# Mutations in a minibinder against pyridoxamine 5'-phosphate oxidase

The binder covers a patch of pyridoxamine 5'-phosphate oxidase from Micrococcales where strands bearing aromatic and aliphatic side chains meet loops and helices, with several arginines nearby. Every binding outcome here is judged from the interface of a computed structure, and nothing is measured.

Target sequence: MAESADDPTDDAELARRVLDDGRYLVLATADGDGNPWPTPVWFAREGRELVWVSRLGTRHSSNVVARSAVGVVVFETPVPVDGRPRAVYAEASAGEVPEPDRERCLAIFDRRSRAEGLGPWPVERVVAPAELRLFHAVVSRFFVLEPDRDVRREVELDL

Starting binder, 65 residues: GEEMSAAELADRIEDIQDDPELREEFISKMTPVERAIYEENRDNPEFLVPLMMRSPELEEFLYSQ

The two are predicted to dock like this:
């Protein structure tokens, strides 16, 4: 029985664990001129959809409205002592959740919140006149770090 | 002490933030990654609770107050 670093099943299992255990993602955004900005946000996930809540007017919120293409990383914290950090990287398209999807996406976020003993998240908390809004990113590609080469390897997740 | 609920932890974080000396000490216990998460979420203490529950030193600080 061979367990190799190149086995797609091992990469997918690693990625799923990091995504399932992660509580914060770092969202890499850029404004219309391409000026980058990284922001760690508390998030929930279902499948390829990442959901979070942020105040309108924050730099990352303004950036995703101006440019939907984003990068994402979710990594273990604390980093393992053996110097082998576990992280999942992603390419995604982000934006404010449109009204037809709001109830569904909010349920994703509320479910993760309730698992942490938090919530509830009624729609009133993420629409005017509240300051918070509901955002999501739909991941097109996931990657894990290839051992020993510091190169990201694309992984297919069974979602 | 009894184990605090998530809501109680959020309230405790808010109380710490209202006291400049406690806030400075709290921040001093953070790793750089924890500090980055804190600074982006400090206006919503509820969003910080998952971090605190997964950081033994920060959790210990909250319980010691």

All mutations are in the binder. Each mutant is built on and compared with the baseline, the best design so far.

## Mutant 1: E40→G, E59→L

E40→G with E59→L is predicted to be neutral, so the baseline stays. Glycine gives up most of the glutamate's packing on target T39 and P40, while binder N41 gains a hydrogen bond to the backbone of target W42, which may compensate. Position 59 makes no lasting contact.

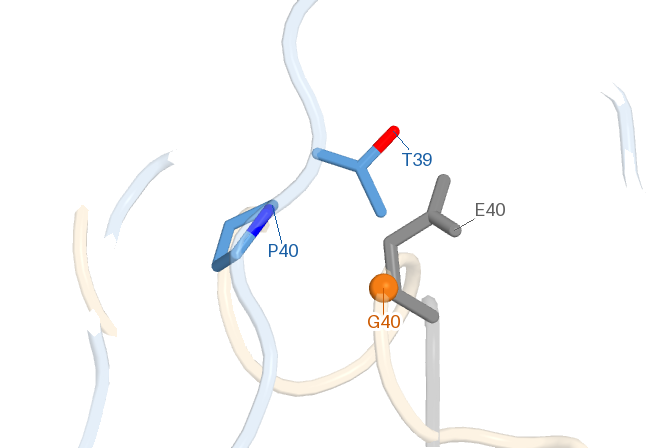
E40→G beside target T39 and P40, with the old side chain gray, the new one orange and target residues blue. Only one of the repeated predictions is pictured each time, with dashes for its possible hydrogen bonds; a bond that most other predictions lack is treated as absent in the text.

## Mutant 2: D43→P, P50→L

D43→P and P50→L are expected to hurt severely, leaving no reliable pose. In the baseline, D43 grazes target R55, and P50 nestles against target R23, Y24, W42 and L118. Leucine may be too large there, or the new proline may distort its loop.

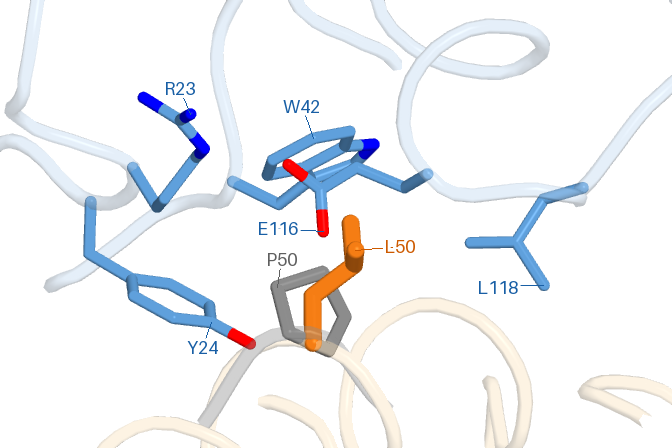
P50→L overlaid on the baseline pose, with target R23, Y24, W42, E116 and L118.

## Mutant 3: E2→R, A7→Q

With E2→R and A7→Q, the binder is more likely to bind, by the model, and both mutations enter the baseline. Neither position touches the target steadily before or after, so the contacts do not explain the gain.

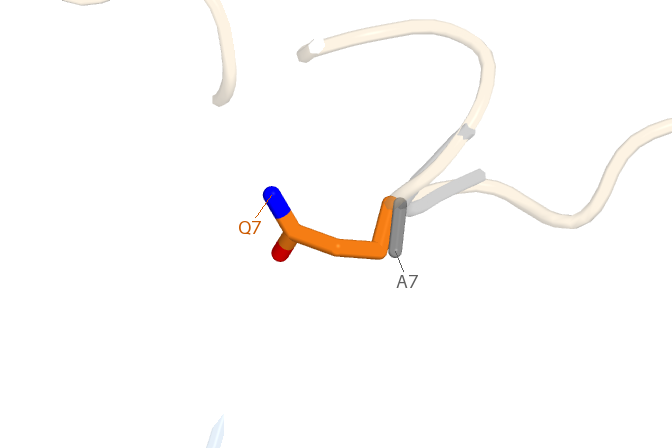
A7→Q, with no target residue near enough to draw.

## Mutant 4: A6→E, N44→E

A6→E plus N44→E is predicted to be deleterious and is dropped. E44 turns a glancing contact into a salt bridge with target R55 and packing on L132. E6 keeps target L118 but trades G117 for E116, where neighboring acids may repel.

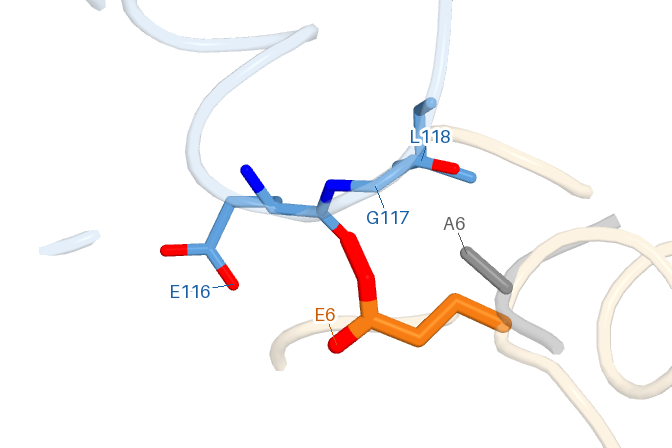
A6→E with target E116, G117 and L118.

## Mutant 5: N44→V, R54→A

N44→V with R54→A is expected to hurt, and the baseline stands. Valine packs on target W121 and L132, but A54 loses the arginine's salt bridge to target E116 and its packing on R23. Binder E46 also loses a hydrogen bond to the target G119 backbone. These losses may outweigh the added packing.

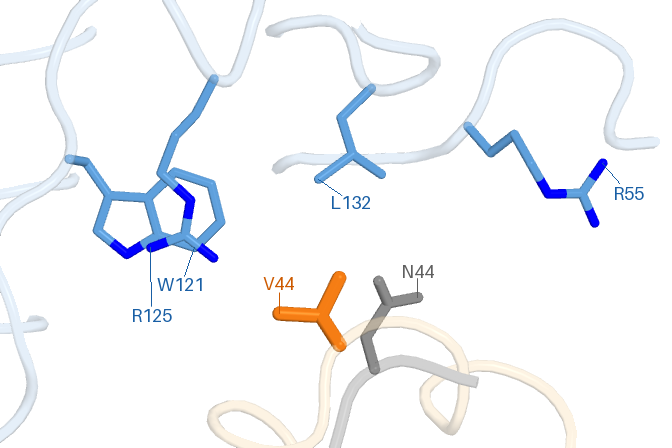
N44→V among target R55, W121, R125 and L132.

## Mutant 6: E40→A, N44→V, F47→G, L62→V

Together, E40→A, N44→V, F47→G and L62→V are predicted to be beneficial, and all are carried forward. G47 surrenders the phenylalanine's packing on target W42, V53 and W121 but keeps its backbone hydrogen bond to Y24. V44 now lies against target W42, W121 and L132, perhaps using the vacated room. A40 still touches target P40, and position 62 stays off the interface. Binder Q7 and N41 gain hydrogen bonds to the backbones of target G119 and W42, respectively. No single mutation can take the credit.

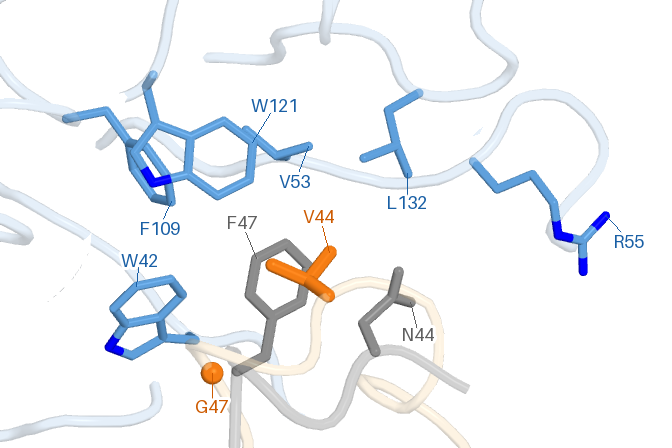
F47→G and N44→V with target W42, V53, R55, F109, W121 and L132.

## Mutant 7: I37→A, A40→F, V49→R, L51→Q

I37→A, A40→F, V49→R and L51→Q make binding far less likely, by the model, which cannot place this discarded mutant with confidence. In the baseline, I37 covers target Y24 and P40, A40 meets P40, V49 brushes L118, and L51 bonds through its backbone to Y24. Lost hydrophobic cover or crowding by phenylalanine could be responsible.

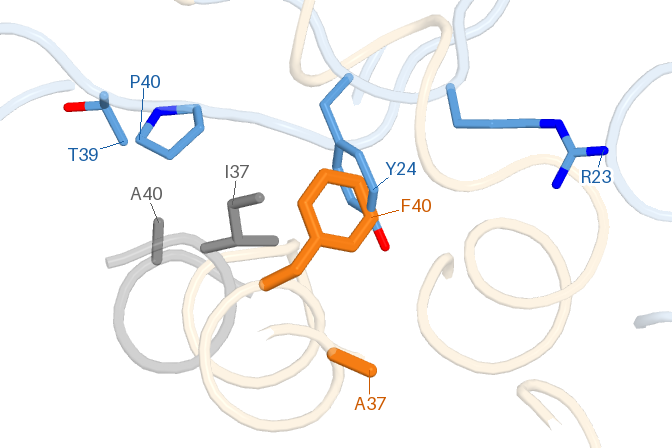
I37→A and A40→F overlaid on the baseline pose, with target R23, Y24, T39 and P40.

## Mutant 8: N41→V, E46→D

N41→V with E46→D is predicted to be strongly deleterious and is set aside. Valine packs on target Y24 and V41 but loses the asparagine's hydrogen bonds to the P40 and W42 backbone. The shorter D46 hydrogen-bonds to target S113 and W121 instead of pairing with R125. The new contacts apparently do not replace the old.

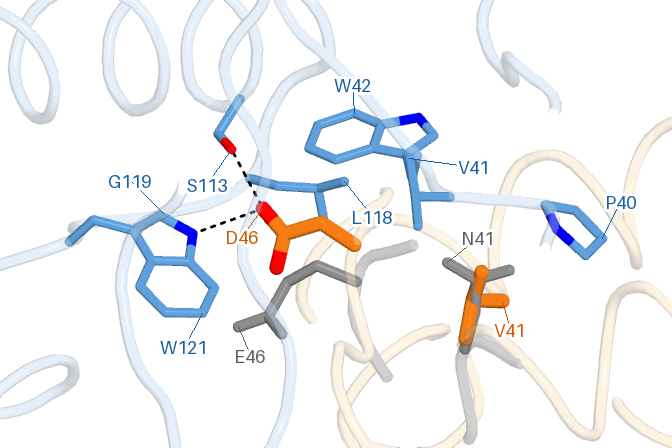
E46→D and N41→V with target P40, V41, W42, S113, L118, G119 and W121.

## Mutant 9: V33→A, A40→G

V33→A and A40→G are expected to help, and this mutant becomes the baseline. Position 33 stays off the target, and G40 only skims target T39, P40 and V41. Binder N41 gains packing on target V41, and binder V44 on target V53, suggesting a closer fit. Glycine at 40 also appears in neutral mutant 1, so any benefit may depend on context.

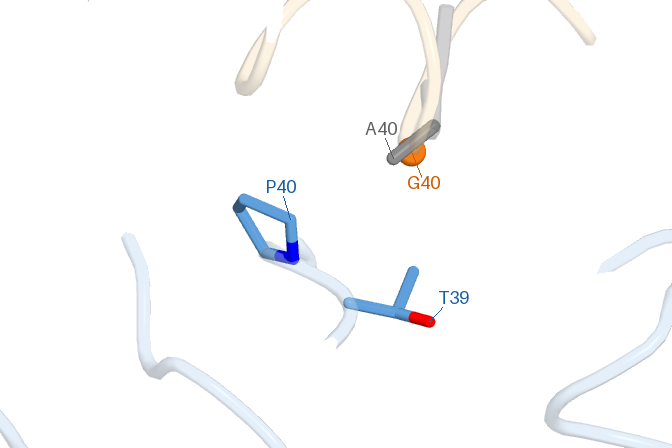
A40→G beside target T39 and P40.

## Mutant 10: M4→L, E14→A

M4→L with E14→A is expected to hurt badly, yields no trustworthy pose and is not kept. Neither original residue has a lasting target contact, so the interface offers no explanation.

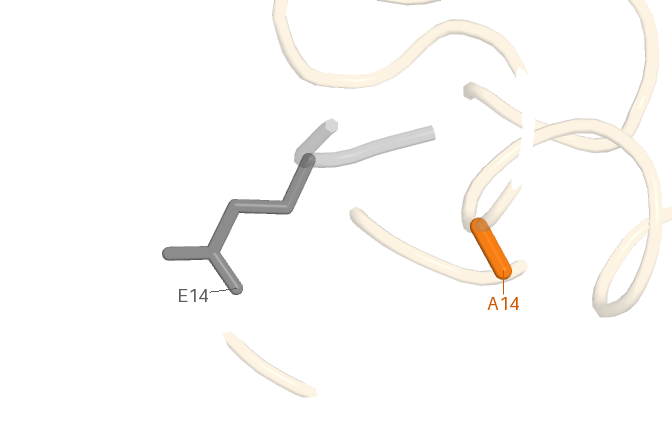
E14→A overlaid on the baseline pose, with no target residue in range.

## Mutant 11: A6→S, I37→L

For A6→S and I37→L, the prediction is strongly deleterious, with no dependable pose, so neither is retained. A6 normally rests on target G117 and L118, and I37 on Y24. Added polarity or altered branching may spoil these fits.

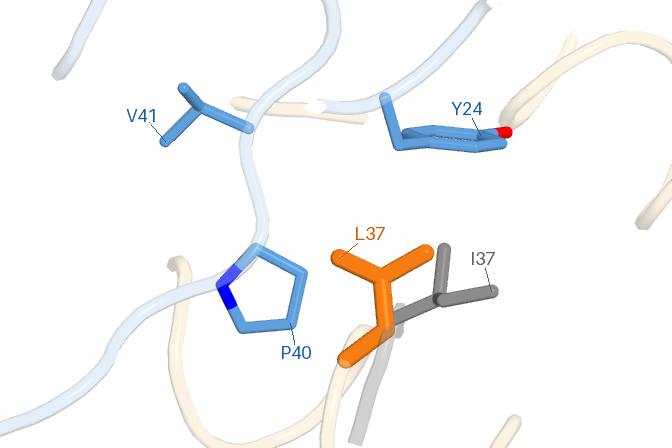
I37→L overlaid on the baseline pose, with target Y24, P40 and V41.

## Mutant 12: Q7→L, E46→D

The mutant carrying Q7→L and E46→D is less likely to bind, by the model, and is dropped. L7 exchanges the hydrogen bond to target G119 for packing on L118. D46 again bonds to target S113 and W121, adding contact with F109, but loses R125. Glutamate's longer reach may matter more than this extra packing.

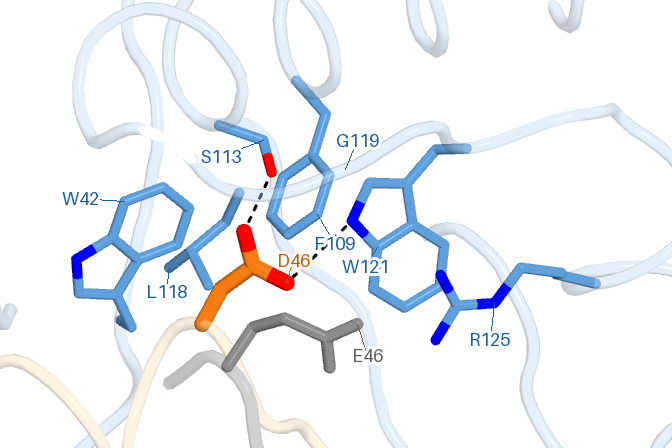
E46→D with target W42, F109, S113, L118, G119, W121 and R125.

## Mutant 13: D15→E, F26→L

D15→E plus F26→L is predicted to be highly deleterious, with the pose left uncertain, and the baseline holds. Both positions lie outside the interface, so target contacts do not account for this. An effect on the binder's own fold is possible.

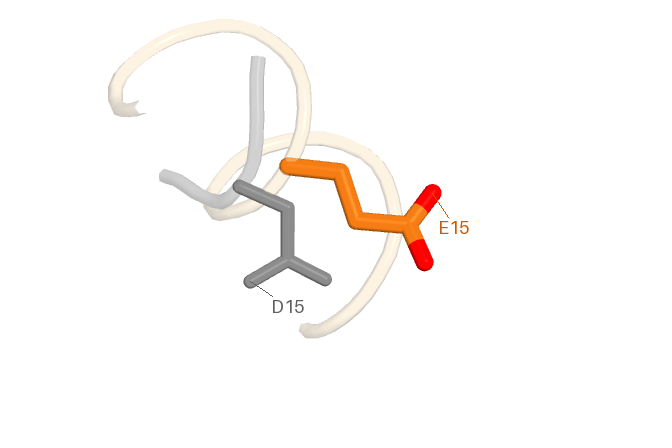
D15→E overlaid on the baseline pose, with no target residue close by.

## Mutant 14: Q7→N, A10→E, L51→R, R54→Y

Combining Q7→N, A10→E, L51→R and R54→Y is expected to hurt greatly, and no credible pose emerges. The baseline, which stays, has hydrogen bonds from Q7, L51 and R54 to target G119, Y24 and T77, respectively, while A10 grazes target L118. Shortening Q7 or replacing R54 could break their bonds, but the causes cannot be separated.

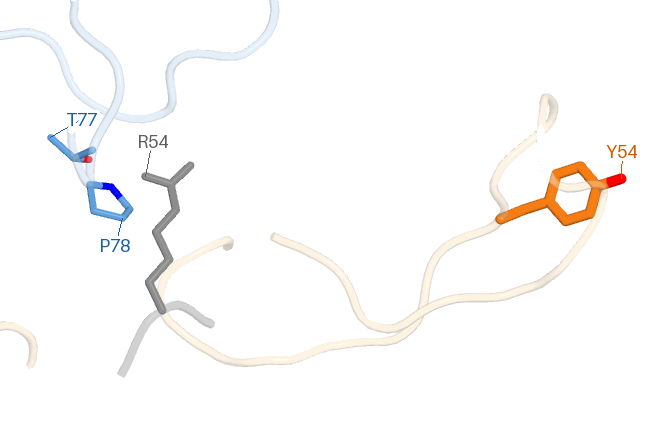
R54→Y overlaid on the baseline pose, with target T77 and P78.

## Mutant 15: A6→N, A10→E, V44→P, P50→I

A6→N, A10→E, V44→P and P50→I leave the binder much less likely to bind, by the model, and without a reliable pose. None is kept. Polar groups replace two alanines near target L118, proline displaces the valine on target W42, V53, W121 and L132, and isoleucine adds bulk by R23 and Y24. Any of these could disturb the packing.

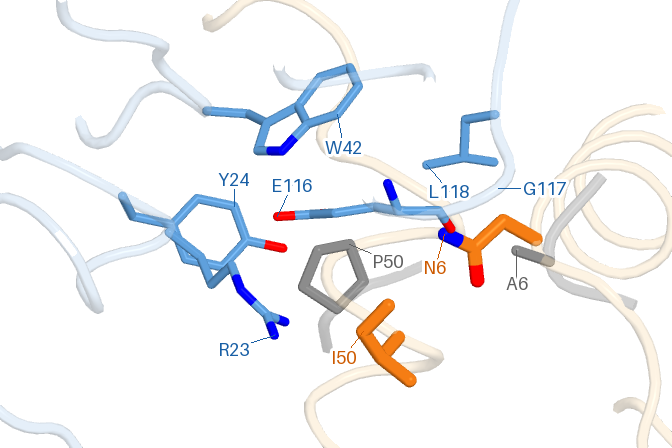
P50→I and A6→N overlaid on the baseline pose, with target R23, Y24, W42, E116, G117 and L118.

## Mutant 16: A6→F, G40→N

A6→F with G40→N is predicted to be strongly deleterious and is discarded. F6 leaves target G117 and L118 for E116, while N40 packs on target T39 and P40. Binder N41 and V49 lose their packing on target V41 and L118, respectively, suggesting that the added bulk shifts the binder.

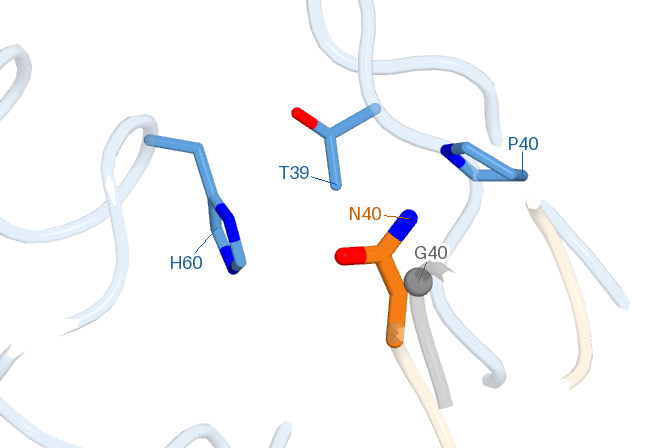
G40→N with target T39, P40 and H60.

## Mutant 17: D43→N, E46→G

D43→N and E46→G are expected to hurt, leaving the baseline unchanged. They remove the salt bridges to target R55 and R125, and G46 scarcely reaches target W42 and L118. Binder P45 gains packing on target W121 and R125, which seems insufficient to offset the lost charge pairs.

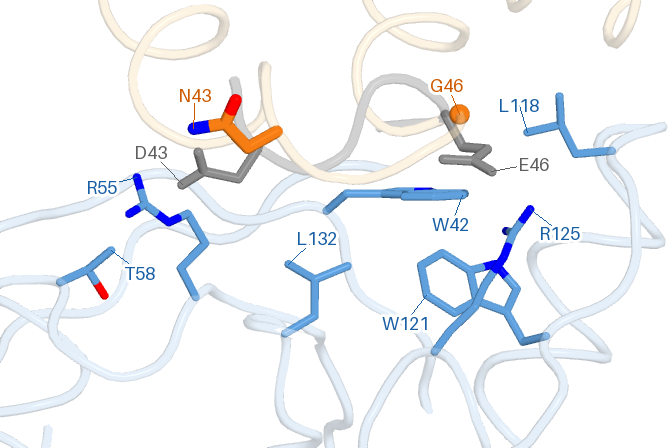
E46→G and D43→N with target W42, R55, T58, L118, W121, R125 and L132.

## Overall best design

Mutant 9 is the best design, with a confidently modelled interface and far better predicted binding than the start. It carries E2→R, A7→Q, V33→A, E40→G, N44→V, F47→G and L62→V.

Final sequence: GREMSAQELADRIEDIQDDPELREEFISKMTPAERAIYEGNRDVPEGLVPLMMRSPELEEFVYSQ

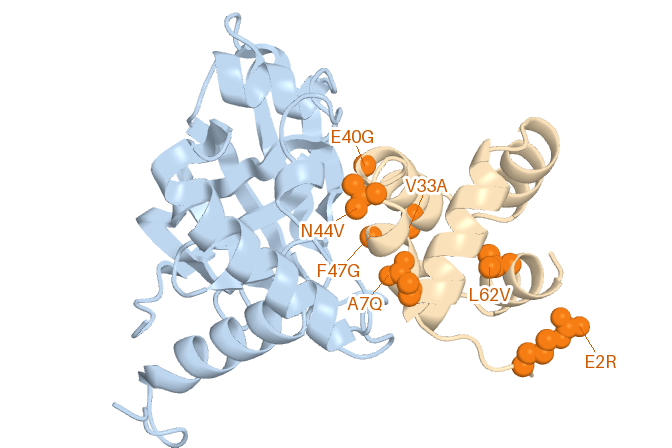
The final complex, with the target pale blue, the binder pale orange and side chains that differ from the start as orange spheres.

## What this target wants from a binder

The predictions favor a compact hydrophobic residue at binder position 44, such as valine accompanied by glycine at 47, against target W42, V53, W121 and L132. Acids flank it, with D43 pairing with target R55 and the long E46 reaching target R125. Binder Q7, N41 and R54 supply hydrogen bonds to the target backbone. Target Y24 is held by binder I37 and P50 and by the backbone at 47 and 51.

Small side chains are favored at binder position 6, against target G117 and L118, and at 40, beside target T39 and P40. The predictions argue against bulk at either site, polar residues at 6, shortening E46, replacing I37 or P50, and adding proline at 43 or 44. Even positions away from the target can matter. Because every mutant combines mutations, these preferences remain inferences.